# Designing a minibinder for a betaproteobacterial tRNA (cytidine(34)-2'-O)-methyltransferase

Target sequence: MFNIILVSPEIPSNTGNIIRLCANTGSFLHLVKPISFDMDNAKLKRAGLDYHEWQPVRLHESLDNALDFIGISVDRCFAFTTKSENRFSDVKFCPGDVFIFGRETAGLSKQDIHFLKDKQLLKIPMLKTQRSLNLSNAVAVTVYEAWRQNDYDGSCINKQI

Starting binder sequence: GELAELERELRRVKRRKRRLYERMHEAYLGGNPSGRRRRRFREELERINRRMRRLYEELAEFSDEVVFPVRRAQ

The two are predicted to dock like this:
Amino acid sequence: MFNIILVSPEIPSNTGNIIRLCANTGSFLHLVKPISFDMDNAKLKRAGLDYHEWQPVRLHESLDNALDFIGISVDRCFAFTTKSENRFSDVKFCPGDVFIFGRETAGLSKQDIHFLKDKQLLKIPMLKTQRSLNLSNAVAVTVYEAWRQNDYDGSCINKQI
Amino acid sequence: GELAELERELRRVKRRKRRLYERMHEAYLGGNPSGRRRRRFREELERINRRMRRLYEELAEFSDEVVFPVRRAQ
Repeated sequence: MFNIILVSPEIPSNTGNIIRLCANTGSFLHLVKPISFDMDNAKLKRAGLDYHEWQPVRLHESLDNALDFIGISVDRCFAFTTKSENRFSDVKFCPGDVFIFGRETAGLSKQDIHFLKDKQLLKIPMLKTQRSLNLSNAVAVTVYEAWRQNDYDGSCINKQI
Repeated sequence: GELAELERELRRVKRRKRRLYERMHEAYLGGNPSGRRRRRFREELERINRRMRRLYEELAEFSDEVVFPVRRAQ
């Protein structure tokens, strides 16, 4: 149960995939303006239609507004960037943690992440010849690593029911 | 008024959420909470988030803000 923030996502199908991921994992999705595509896009609607009890996706005017809504300590916010040297899996994640991702083409700006300490900037490891994952894949890998660390709590396959 | 009452309730619910996260942090980072305790945290957070969502939806009616489109009627 984590909080996902997408800062100005550009590609509707990535956002649609992430909506479904959040529904399947019990995570909350926050979108930060500006967003260049129509939120009524058919790809978004199709992704959301398969979940009967999903959490609503929330649109925010700014990253600060999203963080205020979430209400968690800034120390529990993590931004994902290929420019960090900190491997994401070395961090102990907890329920409620915030994972921040940027635009598909440009990622997160310095302005987006200026409030985070270096240790809160994380990288998903890849082969040396690769630069970045697709946004929806990056979010999925991050959520499932954090959920694995927490024994898939709330799932139908965790050790304790 | 009605707006002021909604704003007061939202502040109260936000304080409950912050306190819940503090308790969760202490439990998860300080140790490994039992499955029963993890379930109670999850359930309480879900209740708080449902209440907050409803409050923001009511506040949006005063400001004409759209939280997100409602899914198509089934």

All structures here are computed, and every outcome is a prediction from a modeled interface, not a measurement.

## 1. Met24→Ile/Gln74→Glu

What follows from a branched side chain in the binder's first helix and an acid at its C-terminus?

Result: Predicted affinity is about unchanged, and the starting binder remains the parent sequence. Met24 rests against target Pro95, while Gln74 has no lasting partner. The mutant's placement is uncertain, so it is unclear whether isoleucine keeps the proline contact.

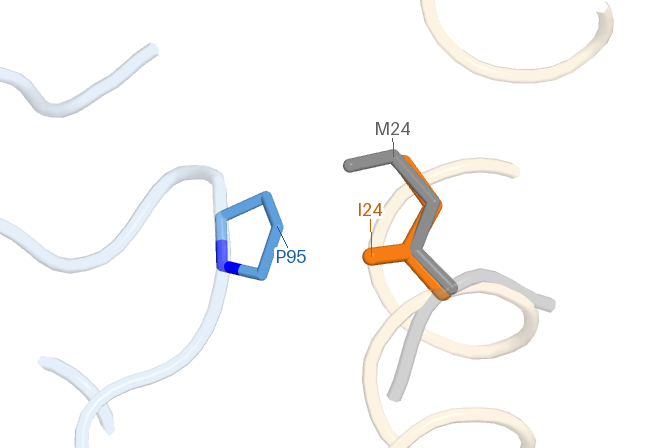
Met24→Ile near target Pro95, with the old side chain in gray, the new one in orange and target residues in blue. Each close-up shows one of several predicted models, with close polar atoms joined by dashes; some don't hold up in repeat predictions, and the text doesn't count them.

## 2. Lys17→Glu/Arg18→Gln

How does the first helix fare with less positive charge?

Result: Computed binding holds level, and the parent sequence stays. Lys17 donates a hydrogen bond to the backbone of target Ile70; glutamate cannot, and only grazes target Phe28. Gln18 bonds to the backbone of target Gly71, which arginine merely brushes. The binder shifts, losing salt bridges to target Asp68 and Asp153 but adding contacts with target Phe69 and Pro95. The gains and losses may cancel.

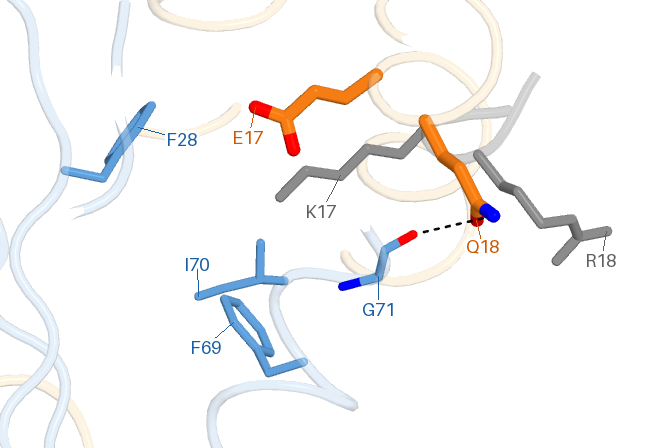
Lys17→Glu/Arg18→Gln with target Phe28, Phe69, Ile70 and Gly71.

## 3. Tyr28→Leu/Leu29→Val/Leu45→Lys

What happens when two side chains shrink and a third gains a charge?

Result: The design underperforms in silico and is dropped. In the parent sequence, Tyr28 covers target Cys94 and Pro95, Leu29 lies against target Lys92 and Cys94, and Leu45 meets target Met1. The mutant has no reliable placement. Smaller or charged side chains may cover these largely nonpolar surfaces poorly, though no single mutation can be blamed.

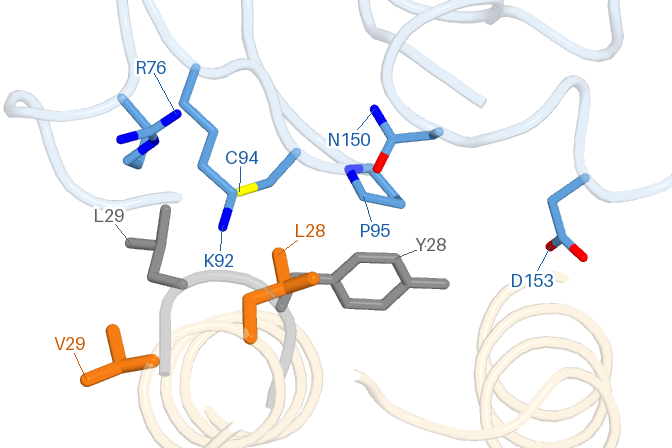
Tyr28→Leu/Leu29→Val laid onto the parent's pose, near target Lys92, Cys94 and Pro95.

## 4. Lys14→Tyr/Arg53→Ile

Does it matter if each helix trades a basic residue for a more hydrophobic one?

Result: Predicted affinity hardly moves, so the parent sequence is retained. Lys14's salt bridge with target Asp68 gives way to tyrosine packing against target Phe69 and Ile70. Arg53 leans on target Pro56, whereas isoleucine only skims that loop. The binder repositions, and its Leu10 reaches target Phe69. New packing appears able to make up for the salt bridge.

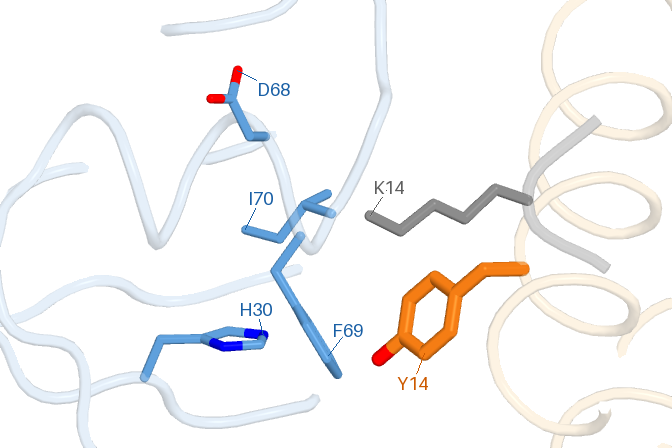
Lys14→Tyr beside target Asp68, Phe69 and Ile70.

## 5. Lys14→Ala/Tyr21→Lys/Arg53→Tyr

What if the first helix gives up a tyrosine and the second acquires one?

Result: Computed binding goes down, and the mutations are discarded. Tyr21 normally spreads across target Gly71, Ile72 and Gly96. Glycines leave backbone exposed, a surface that a flat ring probably covers better than a flexible lysine. However, the residues that contact target Asp68 and Pro56 change too, and the mutant's position is unresolved.

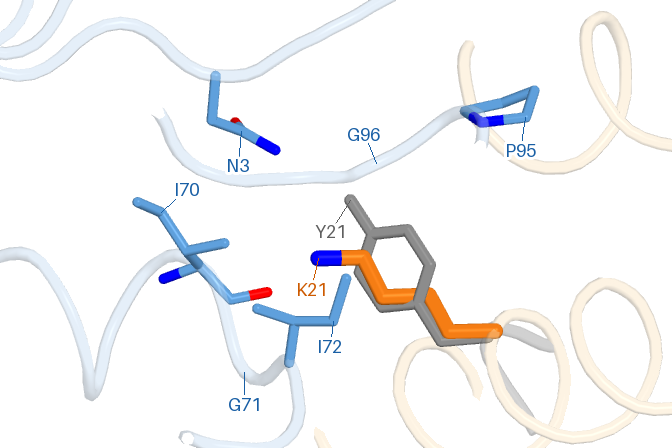
Tyr21→Lys laid onto the parent's pose, near target Gly71, Ile72 and Gly96.

## 6. Lys14→Pro/Arg42→Asn

How do a proline in the first helix and a short amide in the second perform?

Result: Predicted affinity decreases, leaving the parent sequence in place. Arg42 lies along target Met1 and pairs with target Asp153, and asparagine has neither its reach nor its charge. Proline cannot replace Lys14's salt bridge and may also distort the helix, since it lacks a backbone NH. With no dependable model of the complex, either explanation is possible.

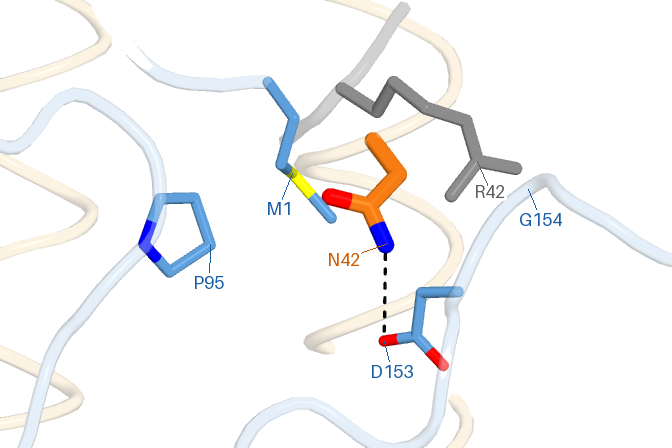
Arg42→Asn near target Met1 and Asp153.

## 7. Leu29→Val/Arg42→Met/Tyr56→Arg

What comes of shortening position 29 while moving an arginine along the second helix?

Result: This design underperforms the parent sequence in silico and is set aside. Methionine offers length at position 42 but no charge for target Asp153. Arg56 removes a ring that sits against target Arg58 and Phe69, and could repel that arginine. Valine may fall short of target Cys94. These remain inferences, as the mutant cannot be placed with confidence.

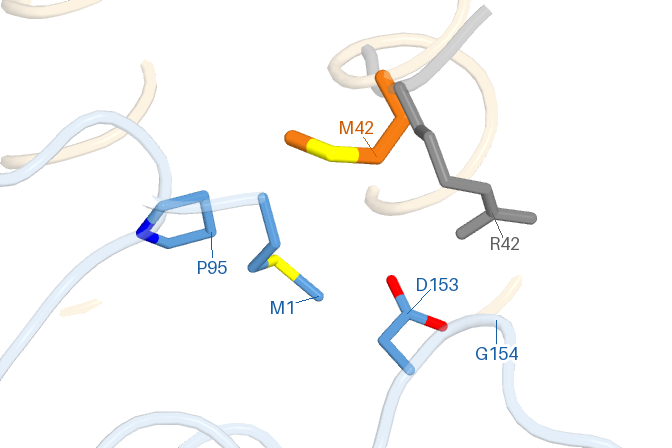
Arg42→Met near target Met1 and Asp153.

## 8. Lys14→Arg/Tyr28→Ala

What is the effect of exchanging one base for another and trimming a tyrosine to alanine?

Result: Computed binding goes down, and neither mutation is kept. Arginine could in principle still pair with target Asp68, but alanine removes the ring lying on target Cys94 and Pro95. Lost packing at position 28 is the likelier cause, although no trustworthy pose confirms it.

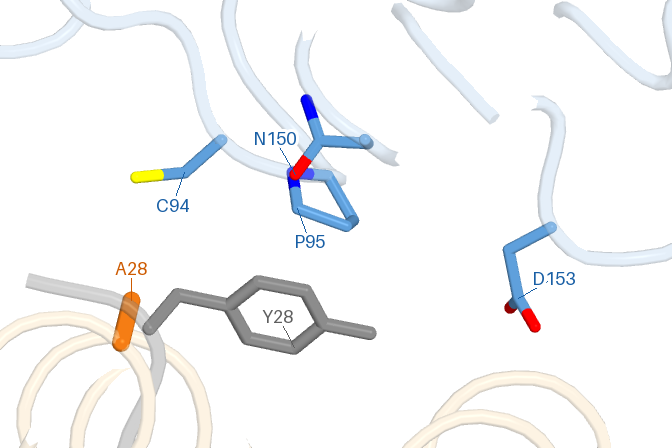
Tyr28→Ala laid onto the parent's pose, near target Cys94 and Pro95.

## 9. Tyr28→Leu/Arg72→Ile

How does leucine at position 28 fare alongside a mutation in the binder's tail?

Result: Predicted affinity decreases, and the parent sequence stands. The mutant's docking is uncertain, but Arg72 has no consistent target contact to lose, which points toward Tyr28. Aromatic rings stack well on proline, and leucine may be a poor substitute against target Pro95.

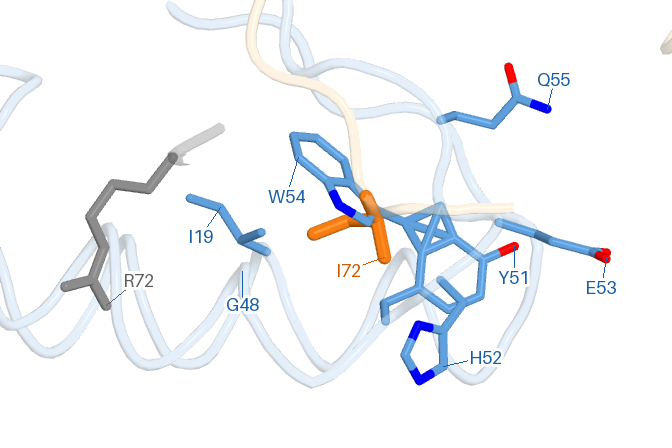
Arg72→Ile laid onto the parent's pose, near target His52, Glu53, Trp54 and Gln55.

## 10. Lys14→Asn/Tyr21→Asn

What do two asparagines do in the first helix?

Result: The pair underperforms in silico and is not carried forward. Asn14 has no charge to offer target Asp68, and Asn21 is probably too small to span target Gly71, Ile72 and Gly96. No clear pose emerges. Because designs 2 and 4 lose the Asp68 salt bridge without net cost, the missing ring is the stronger suspect.

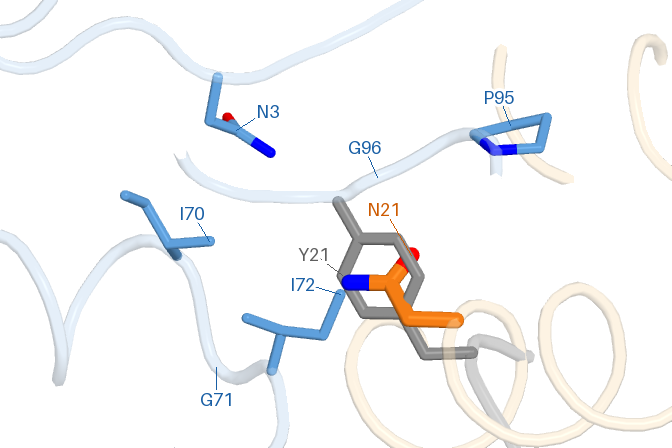
Tyr21→Asn laid onto the parent's pose, near target Gly71, Ile72 and Gly96.

## 11. Arg53→Asp/Arg71→Leu

What happens when one arginine becomes acidic and another hydrophobic?

Result: Predicted affinity increases, and this design becomes the parent sequence. Where Arg53 rests on target Pro56, Asp53 forms a salt bridge with target Arg58. In the binder's short strand, Arg71 lies against target Trp54; Leu71 instead meets target Met39 and Val57 and bonds backbone to backbone with Val57. Binder Tyr21 also gains a hydrogen bond to target Asn3, while binder Tyr56 and Phe68 each give up a contact. Charge pairing and nonpolar fit may both contribute.

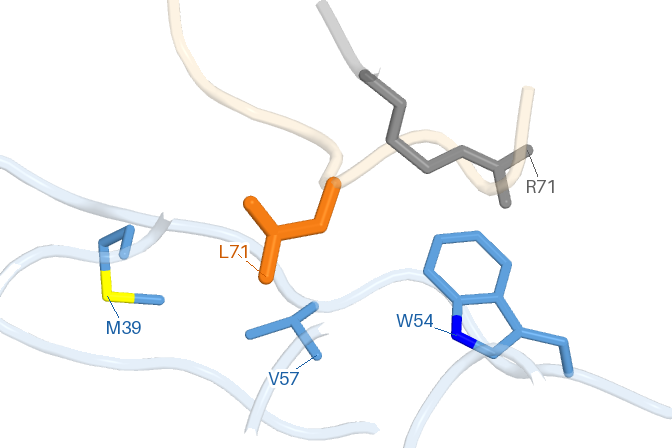
Arg71→Leu with the old binder laid onto the new pose, beside target Met39, Trp54 and Val57.

## 12. Tyr21→Arg/Tyr56→Met

How do long, flexible side chains compare with two tyrosines?

Result: Computed binding goes down sharply, so both tyrosines stay. Tyr21 now bonds to target Asn3 and covers target Ile70, Gly71, Ile72 and Gly96, while Tyr56 sits against target Phe69. The mutant finds no convincing position, plausibly because neither replacement supplies a broad aromatic face.

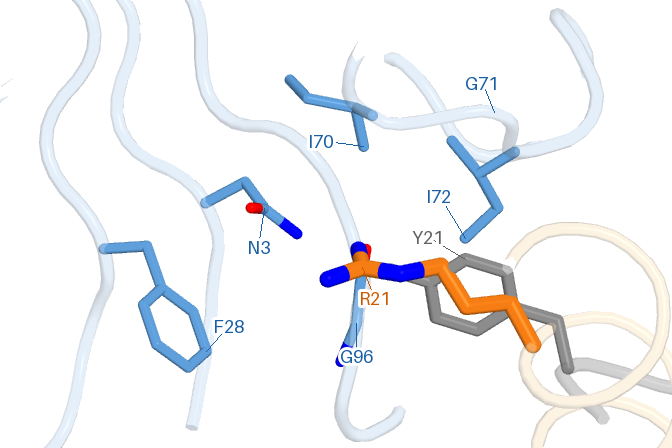
Tyr21→Arg near target Asn3, Ile70, Gly71, Ile72 and Gly96.

## 13. Tyr28→Phe/Arg38→Lys/Asp53→Gln

What is the outcome of three fairly modest chemical changes?

Result: Predicted affinity decreases, and the parent sequence is unchanged. Phenylalanine retains a ring for target Pro95, and lysine retains the charge that Arg38 presents to target Asp153. Glutamine, however, cannot form Asp53's salt bridge with target Arg58. That loss is a reasonable explanation, but the pose is uncertain and the other two mutations are not cleared.

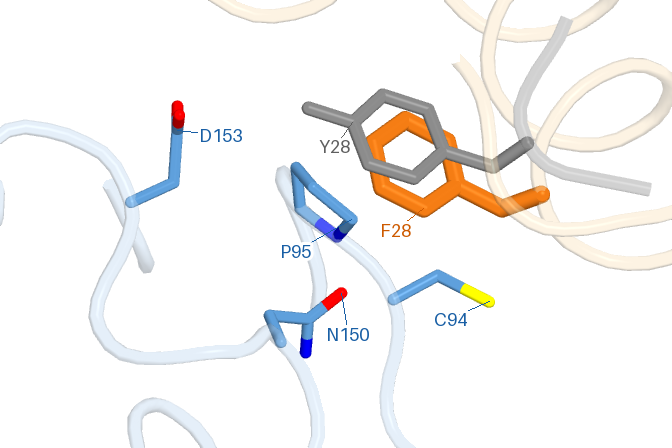
Tyr28→Phe near target Cys94 and Pro95.

## 14. Arg18→Asn/Tyr28→Leu/Asp53→Phe

What if position 53 turns aromatic while two residues in the first helix shrink?

Result: The design underperforms in silico by a wide margin and is abandoned. Arg18 only brushes target Gly71, but the other mutations remove both the ring on target Pro95 and the acid facing target Arg58. Losing the two together may explain the size of the drop, though the complex is not reliably modeled.

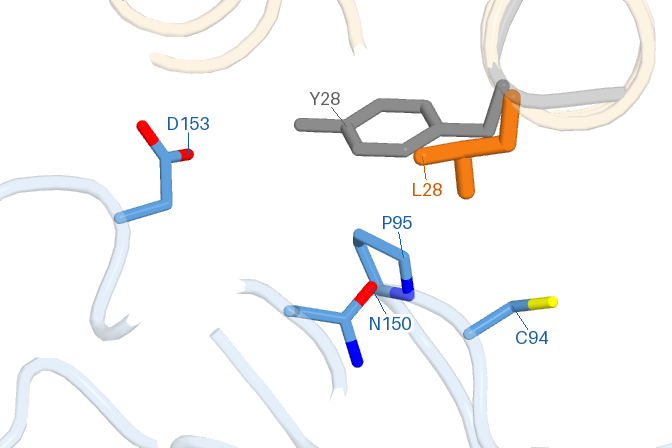
Tyr28→Leu laid onto the parent's pose, near target Cys94 and Pro95.

## 15. Arg38→Gln/Ser63→Asp/Pro69→Thr

How do mutations in the second helix, the following loop and the strand combine?

Result: Computed binding goes up markedly, making this the new parent sequence. Gln38 gives up arginine's salt bridge with target Asp153, but still rests on that residue and hydrogen-bonds to the backbone of target Gly154. Binder Met24 also reaches target Met1. Position 63 has no stable contact before or after, and Thr69, like proline, only skims target Val57 to Leu59, although its backbone NH may suit strand pairing. The contacts do not fully explain so large a gain.

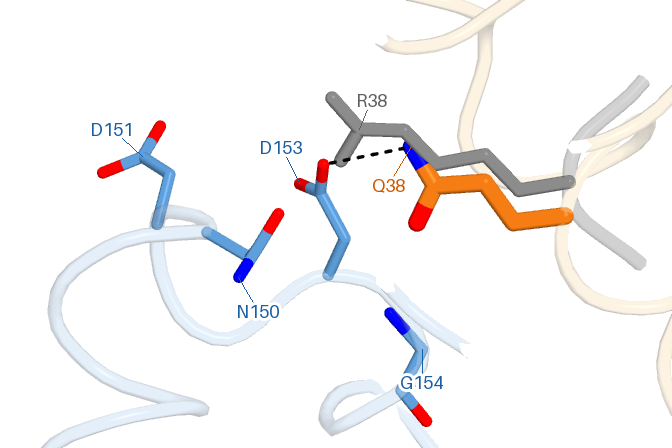
Arg38→Gln with target Asp151, Asp153 and Gly154.

## 16. Lys14→Val/Phe41→Tyr

What do a valine in the first helix and an added hydroxyl in the second do?

Result: Predicted affinity decreases steeply, and both mutations are rejected. Valine cannot pair with target Asp68 as Lys14 does, and Phe41 makes only glancing contact with target Met1. Since that salt bridge is dispensable in designs 2 and 4, the contacts alone do not account for the drop. The mutant's pose is unresolved; valine's low helix preference or a poorly accommodated hydroxyl could play a part.

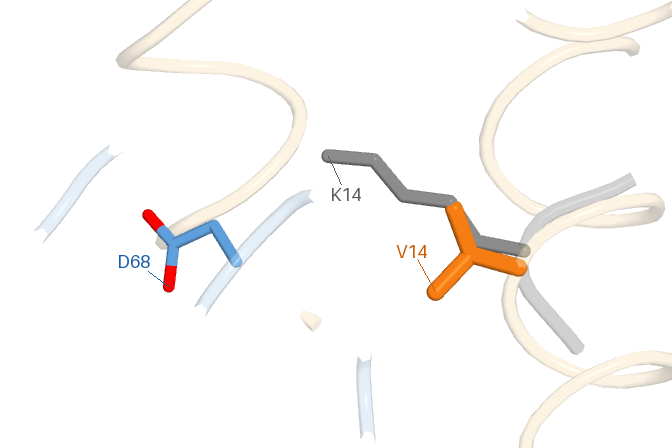
Lys14→Val near target Asp68.

## 17. Gln38→Arg/Met52→Asp

What happens when arginine returns to position 38 and position 52 becomes acidic?

Result: The design falls far short in silico, so the parent sequence is kept. The reversion removes the glutamine that bonds to target Gly154. Aspartate replaces a methionine lying on target Phe69, and a short, charged side chain probably suits that ring poorly. Without a credible pose, the two effects cannot be separated.

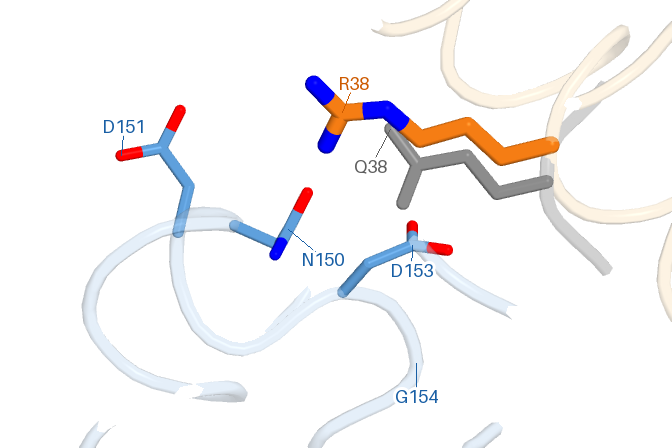
Gln38→Arg near target Asp151, Asp153 and Gly154.

## 18. Phe68→Tyr/Val70→Glu

How does the binder's strand region respond to more polar side chains?

Result: Computed binding goes down a long way, and the mutations are dropped. Phe68 and Val70 lightly touch the target stretch from Pro56 to His60, but neither replacement keeps a steady contact. The binder moves, and its Gln38 loses the bond to target Gly154. Even light contacts here may help hold the binder in register.

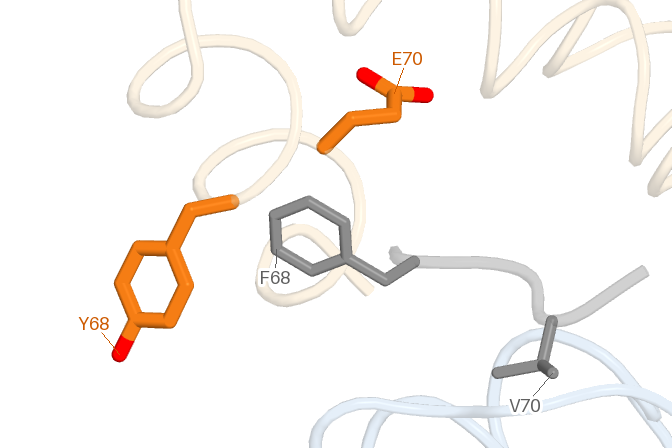
Phe68→Tyr/Val70→Glu with the old binder laid onto the new pose and no target residue near enough to draw.

## 19. Leu29→Met/Met52→Gln

What follows from adding a methionine to one helix and replacing one with glutamine in the other?

Result: Predicted affinity increases, and this design becomes the parent sequence. Met29 settles against target Cys94, which leucine by now only grazes. Gln52 keeps methionine's packing on target Phe69 and adds a hydrogen bond to its backbone. Binder Tyr56 also bonds to target Asp68. Unlike aspartate, glutamine is neutral and long enough to do both jobs, which may be why it fits, but the gain belongs to the pair.

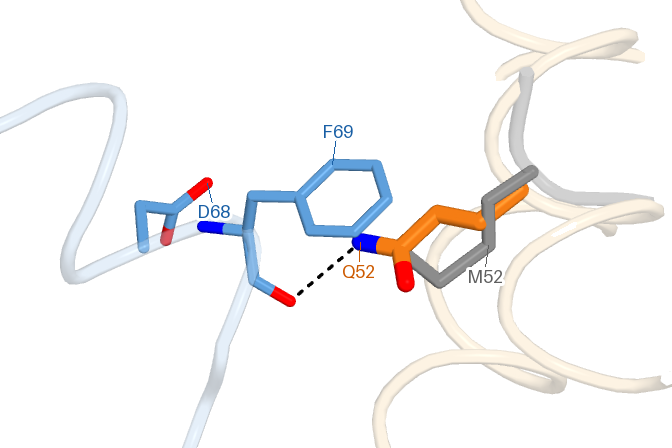
Met52→Gln beside target Asp68 and Phe69.

## The best design overall

Design 19 far outperforms the starting binder in silico, and its interface is predicted with confidence. It carries Leu29→Met/Arg38→Gln/Met52→Gln/Arg53→Asp/Ser63→Asp/Pro69→Thr/Arg71→Leu.

Final binder sequence: GELAELERELRRVKRRKRRLYERMHEAYMGGNPSGRRQRRFREELERINRRQDRLYEELAEFDDEVVFTVLRAQ

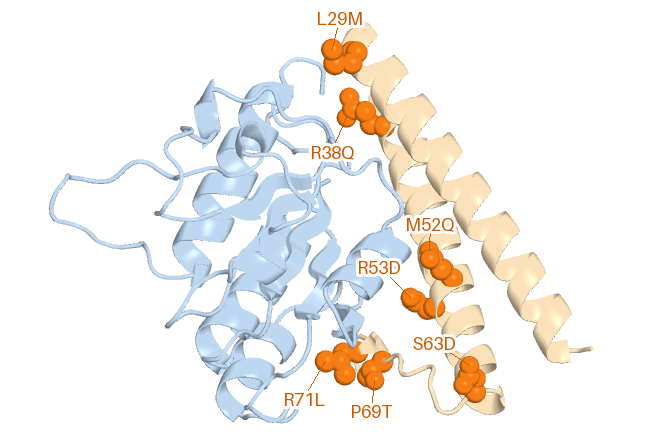
The final complex, with the target in pale blue, the binder in pale orange and side chains that differ from the start as orange spheres.

## What this target wants from a binder

The predictions favor tyrosines at binder positions 21, 28 and 56. Tyr21 covers target Ile70, Ile72 and Gly96 and bonds to Asn3, Tyr28 lies on target Pro95, and Tyr56 engages target Asp68 and Phe69. Every design that replaces one underperforms in silico, though always alongside other mutations.

Around these rings, the models favor an acid at binder position 53 for target Arg58, and glutamines at 38 and 52 near target Asp153 and Phe69. Methionine at 29 reaches target Cys94, and arginine at 42 lies along target Met1 and bonds to the backbone of Gly26. In the binder's strand, Thr69 and Leu71 pair through their backbones with target Leu59 and Val57, and the leucine also packs against target Met39.

The predictions weigh against removing the tyrosines, shortening position 29, replacing Arg42, placing an acid at 52, neutralizing Asp53 or making Phe68 and Val70 more polar together. Since no mutation is tested alone, these preferences are inferred from combinations.